Interviewer: What surface does this minibinder cover on its target, a DUF4145 domain-containing protein from Gammaproteobacteria?

The target sequence is: MNDIAYEQFINVEAEKLIEIFVGDVDQLVQILKAHLYTENFLEKIILATLIRGDKLIEKGNFSYHHKLLICESVDALPDTLVSSLRNLNKLRNKFAHQMDMQISEADVTKVGSPLGNEYTKLKKGKEGRVGYLYSTLLVTICSKLAKIAYHIEHENA

The starting binder is: MSEEKKLEKFDILTDLIKELLKMIFKAGDPGINGTPEEKKKHKKFFEKLFEKMKEKLKKKWKEVDE

The two are predicted to dock like this:
Amino acid sequence: MNDIAYEQFINVEAEKLIEIFVGDVDQLVQILKAHLYTENFLEKIILATLIRGDKLIEKGNFSYHHKLLICESVDALPDTLVSSLRNLNKLRNKFAHQMDMQISEADVTKVGSPLGNEYTKLKKGKEGRVGYLYSTLLVTICSKLAKIAYHIEHENA
Amino acid sequence: MSEEKKLEKFDILTDLIKELLKMIFKAGDPGINGTPEEKKKHKKFFEKLFEKMKEKLKKKWKEVDE
């Protein structure tokens, strides 16, 4: 039963992540989808950690910012990842207001630098390759959050 | 299967997606910077590569299970 549920989970997430990041999807579409992907896992964390988290999600009409604060308040996420997700939300909002915006290396660094050495490793071999670094950073953030959310949902604590 | 092995499968998925990104961005990504014909040809090639990627992923996941 648990192994079947995991196989269903990982197959679904593989399809989602491959479709978000592979092919001719443009940078705006990628961040909108990555933002939604991460928001869904923030909601899953809230549902798994709060006794009536279902009421918060259903009735609260909370933004991404508020869902992130709730996850932070229950100590569900590393502070480095919280900072990256907060900056991802800011970048997505900036992009939504300027849909023809070009992503700069500074934009990517704001989102990635809270990850510390992991971000330094992501930059290797991608100097001057802002789009490549951008997409690689987004998939890294999505994967980190999904792994944590899965662990929380399936751990007795 | 242990929780550590389940999380390893997710890391394998992430690594394979990063390999595909490397291929996509190798020459400035014709799907973004190309002509309409180049974008269409790139999209068709990507669809085939996507299916091969799924098969490679399933193979690597079976190796974790063994």

Designer: Its two helices cover a mostly helical patch, with target Ile10, Leu17, Ile18, Val22 and Val139 in the hydrophobic middle and charged residues around the rim. All structures and outcomes here are computed predictions, with no binding measurements behind them.

Interviewer: Binder Phe25 touches target Gly131 and Tyr132, and its backbone hydrogen-bonds to Arg129. Would F25D be a step backward?

Designer: No, a predicted step forward, and this mutant becomes the working design. Asp25 keeps the Tyr132 contact and forms a salt bridge with target Arg129. A polar side chain probably suits this rim better.

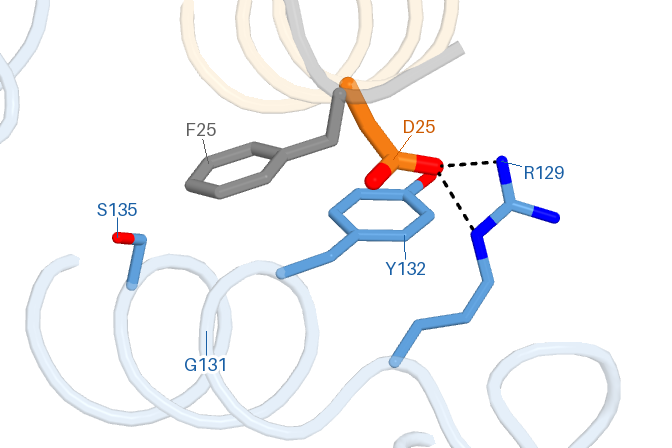
F25D beside target Arg129 and Tyr132, with the old side chain gray, the new one orange and target residues blue. Here and below, any dashes link polar atoms that lie close in one sampled model; only those that persist from model to model count as bonds in the text.

Interviewer: Binder Phe46 rests against target Val22 and Val25. Is F46H harmful or helpful?

Designer: Neither; it is modelled as roughly neutral, so Phe46 stays. Histidine keeps both contacts and hydrogen-bonds to the target's Val22 backbone, perhaps only repaying the cost of shedding water.

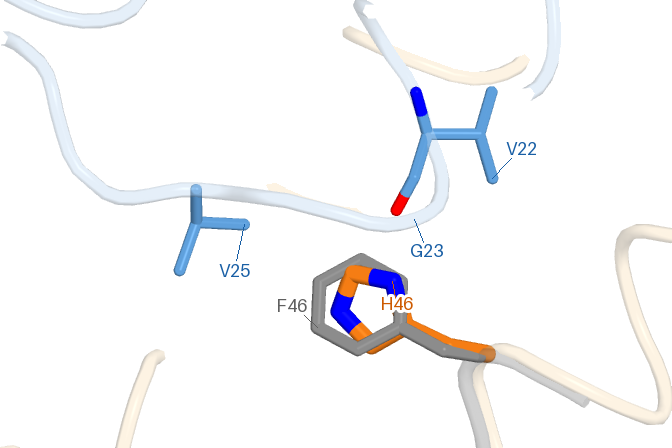
F46H beside target Val22, Gly23 and Val25.

Interviewer: Binder Leu7 contacts target Lys147, while binder Lys58 grazes target Asn11. Might L7I+K58T make a weaker binder?

Designer: Yes, weaker in the prediction, and both are dropped. Ile7 only brushes target Tyr6 and Lys147, and Thr58 has no lasting contact. Lost packing or the poorer helix formation of beta-branched residues could explain it, but neither mutation is isolated.

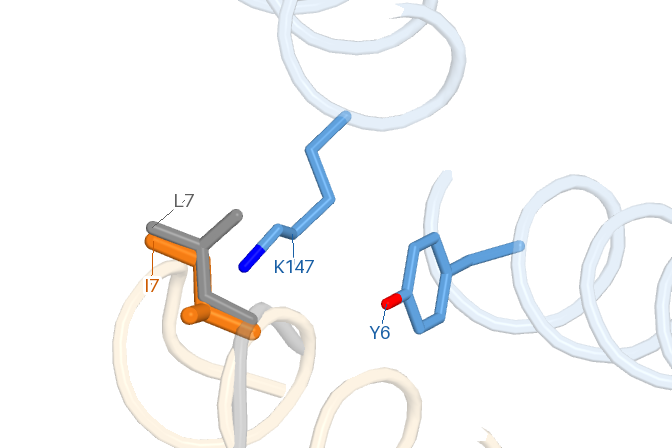
L7I beside target Tyr6 and Lys147.

Interviewer: Binder Phe50 lies against target Ile18. Would F50K be a setback?

Designer: No, a computed advance, and it is kept. Lys50 touches target Ile18 and Val22 and pairs with Glu19. This spot beside an acidic residue may prefer a polar side chain to an aromatic ring.

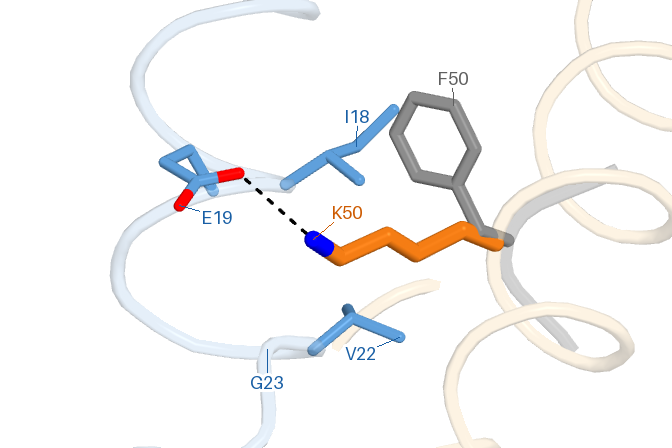
F50K beside target Ile18, Glu19 and Val22.

Interviewer: Binder Leu20 meets target Val22. Does L20A harm or help the complex?

Designer: It is predicted to help, and joins the working design. Ala20 still meets Val22, while binder Leu13 gains contact with target Ile18, and binder Met53 with target Val22. Less bulk may let its neighbors settle closer.

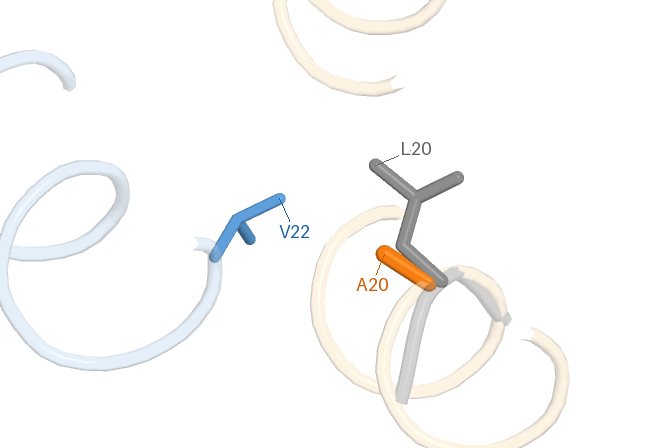
L20A beside target Val22.

Interviewer: Binder Phe46 now touches target Val22, Gly23 and Asp24, and binder Met53 touches target Ile18 and Val22. Could you tell me whether F46R+M53L weakens binding?

Designer: Predicted binding is stronger, in fact, so both carry forward. Arg46 hydrogen-bonds to the backbone of target Phe21, Val22 and Gly23, Leu53 keeps the Ile18 contact, and binder Lys43 reaches target Asp24. Arginine plausibly suits the exposed carbonyls where the target helix ends, though the credit belongs to the pair.

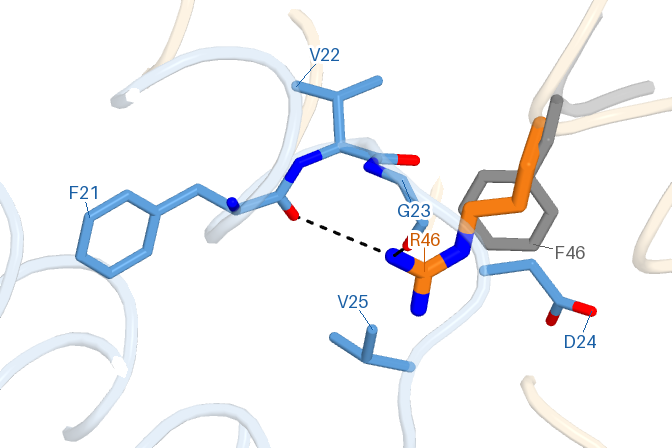
F46R beside target Phe21, Val22 and Gly23.

Interviewer: Given that contact between binder Lys43 and target Asp24, would K43N be a step backward?

Designer: More like standing still, by the prediction, so Lys43 remains. Asn43 just grazes target Val25, which binder His42 and Arg46 now touch. The Asp24 packing seems dispensable.

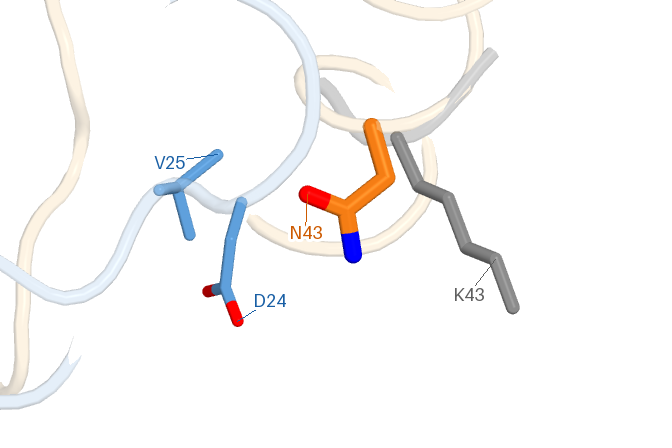
K43N beside target Asp24 and Val25.

Interviewer: Binder Leu13 sits against target Ala14 and Ile18. Is L13Y harmful or helpful?

Designer: Very harmful in the model, and it is discarded. Tyr13 touches target Ile10 and Ala14 but loses Ile18. Binder Phe10 also loses target Leu17, and binder Thr14 its hydrogen bond to target Ser143. The ring is probably too bulky, disturbing how the helix sits.

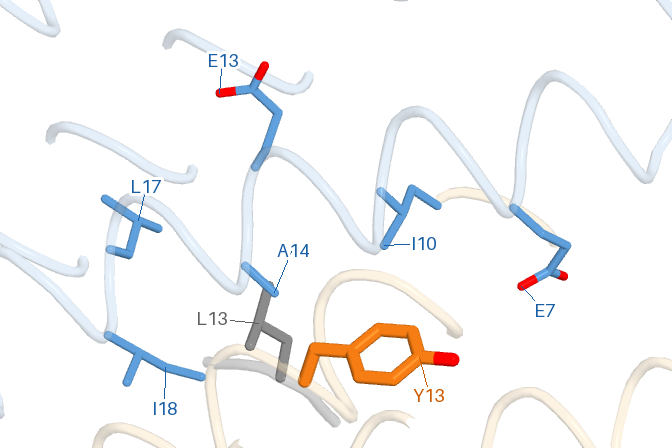
L13Y beside target Ile10, Ala14 and Ile18.

Interviewer: Binder Lys6 meets target Tyr6 through packing and a backbone hydrogen bond. I wonder whether K6L makes a weaker binder.

Designer: Not weaker, just equivalent in predicted binding, and it is not adopted. Leu6 touches target Tyr6, Phe9 and Tyr150, and binder Glu3 reaches target Tyr150 and His151. Those gains may merely offset the lost hydrogen bond.

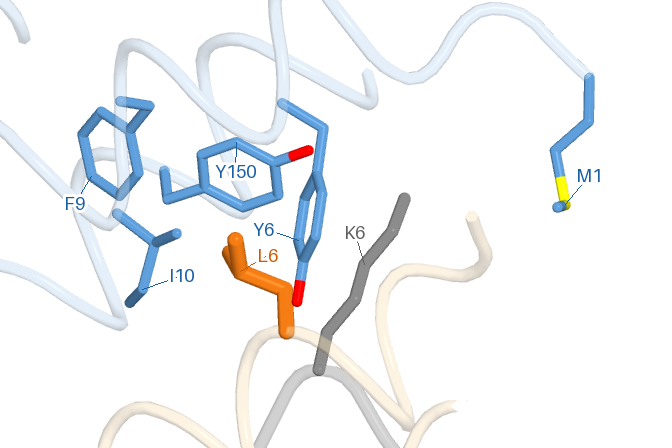
K6L beside target Tyr6, Phe9 and Tyr150.

Interviewer: Binder Phe10 nestles among target Phe9, Ile10, Glu13, Leu17, Ser143, Ala146 and Lys147. Would F10I lose ground?

Designer: No, it is expected to hold level; Phe10 stays. Isoleucine retains only target Ile10 and Lys147, while binder Glu3 hydrogen-bonds to target His151 and binder Lys6 pairs with target Asp3. A smaller hydrophobic residue may suffice, perhaps aided by those outlying contacts.

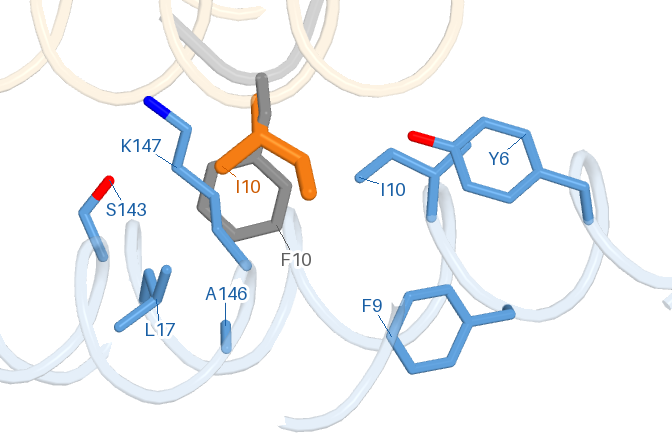
F10I beside target Phe9, Ile10, Leu17 and Lys147.

Interviewer: Binder Lys22 leans on target Tyr132. Does K22H hurt or help?

Designer: Neither, as computed, so the working design stands. His22 keeps that contact and adds a hydrogen bond to the tyrosine, which may be worth little in competition with water.

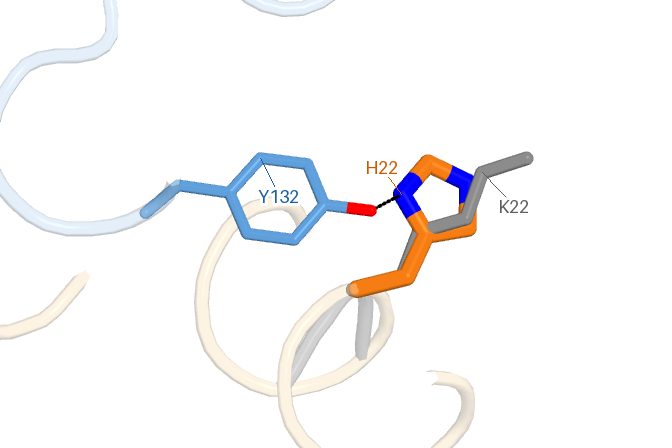
K22H beside target Tyr132.

Interviewer: Binder Leu21 contacts target Phe21, Tyr132 and Ser135. Might L21Q weaken binding?

Designer: Predicted binding is equivalent, and Leu21 remains. Gln21 loses target Phe21 but hydrogen-bonds to Ser135 and Thr136. With hydroxyls beside aromatic rings, this patch seems to accept either chemistry.

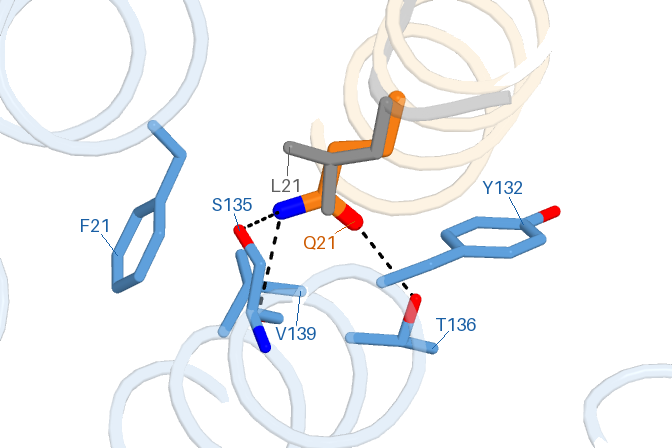
L21Q beside target Phe21, Tyr132, Ser135 and Thr136.

Interviewer: Binder Met1 touches target Tyr6, and its backbone hydrogen-bonds to target Asp3. Would M1I be a step backward?

Designer: No, the prediction hardly moves, and Met1 stays. Ile1 keeps the hydrogen bond and shifts its packing to Asp3. A backbone interaction at the chain's end probably asks little of the side chain.

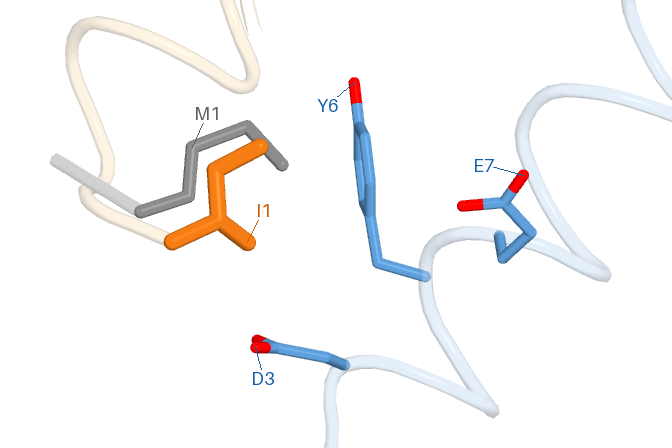
M1I beside target Asp3 and Tyr6.

Interviewer: Binder Asp25 pairs with target Arg129 and touches Tyr132. Is D25N harmful or helpful?

Designer: Roughly neutral in the model, so Asp25 is retained. Asn25 keeps only the Tyr132 contact. That suggests the earlier gain owes more to replacing phenylalanine with something small and polar than to the salt bridge.

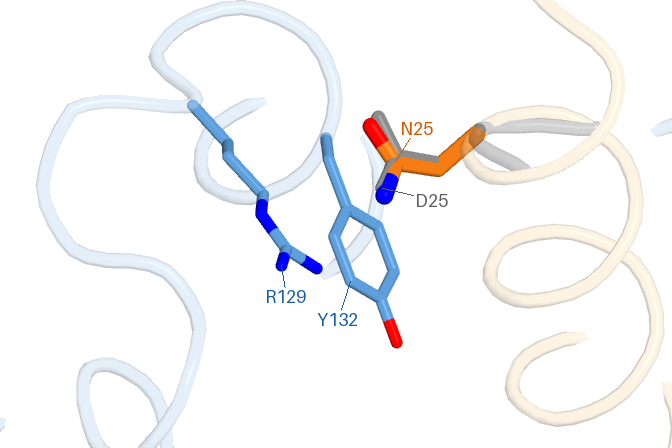
D25N beside target Arg129 and Tyr132.

Interviewer: Binder Phe10 fills the pocket between target Ile10, Leu17 and Lys147, and binder Lys43 touches target Asp24. Can you tell me if F10I+K43E makes a weaker binder?

Designer: It is predicted to bind about as well, and neither mutation is kept. Isoleucine again touches only target Ile10 and Lys147, with binder Glu3 and Lys6 gaining polar contacts. Glu43 finds no stable partner, consistent with that position contributing little.

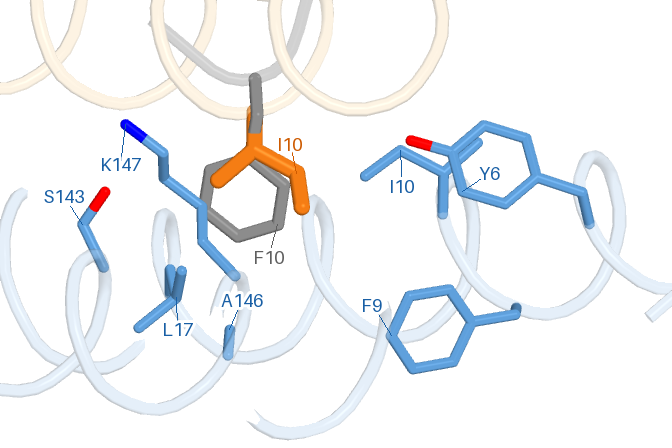
F10I, from F10I+K43E, beside target Ile10, Leu17 and Lys147.

Interviewer: With binder Phe10 in that same pocket, would F10D be a step backward?

Designer: Yes, predicted binding worsens greatly, and the mutant is dropped. Asp10 forms a salt bridge with target Lys147 and a hydrogen bond with Tyr6, but abandons the other pocket contacts. Binder Met1 and Lys6 also lose their backbone hydrogen bonds. The new polar bonds apparently cannot replace hydrophobic cover.

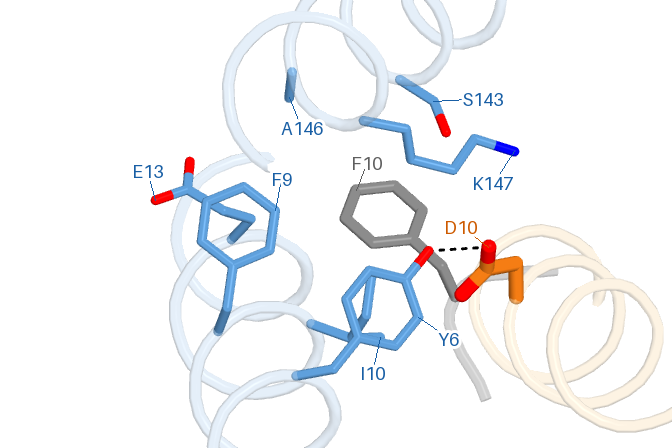
F10D beside target Tyr6, Ile10 and Lys147.

Interviewer: Binder Lys50 lies along target Ile18, Val22 and Gly23 and pairs with Glu19. Does K50S harm or help?

Designer: Neither, according to the prediction, so Lys50 stays. Ser50 only skims target Ile18, Val22 and Gly23, with no salt bridge. The benefit of F50K may therefore come mainly from removing the ring.

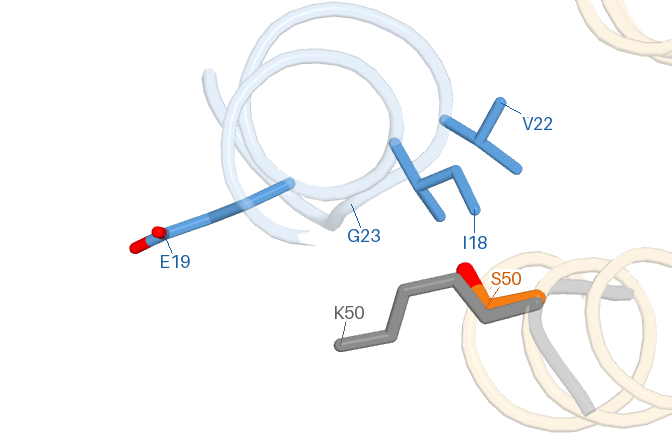
K50S beside target Ile18, Glu19 and Val22.

Interviewer: Which design ranks highest overall?

Designer: The one carrying L20A+F25D+F46R+F50K+M53L. It is predicted to be far better than the start, with a confidently modelled interface.

Its sequence is: MSEEKKLEKFDILTDLIKEALKMIDKAGDPGINGTPEEKKKHKKFREKLKEKLKEKLKKKWKEVDE

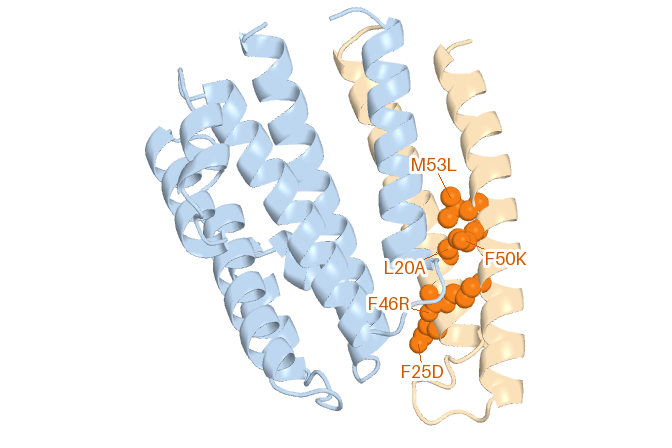
The final complex, with the target pale blue, the binder pale orange and side chains that differ from the start as orange spheres.

Interviewer: What does this target want from a binder?

Designer: The predictions favor a well-fitted hydrophobic center on the binder's first helix: phenylalanine or isoleucine at position 10, leucine at 13, and a small alanine at 20 facing target Val22. Binder Asp11, Thr14, Ile17 and Lys18 also line the interface, though no mutant tests them.

At the rim, they favor polar residues over phenylalanine at binder positions 25 and 50, with salt bridges apparently optional. They also favor binder Arg46, facing the target's backbone, together with Leu53 against target Ile18. Binder positions 1, 6, 21, 22 and 43 tolerate the substitutions tried without gaining from them.

They argue most strongly against aspartate at 10 and tyrosine at 13, and also against L7I+K58T. Suitable size and polarity appear to matter more here than extra hydrogen bonds.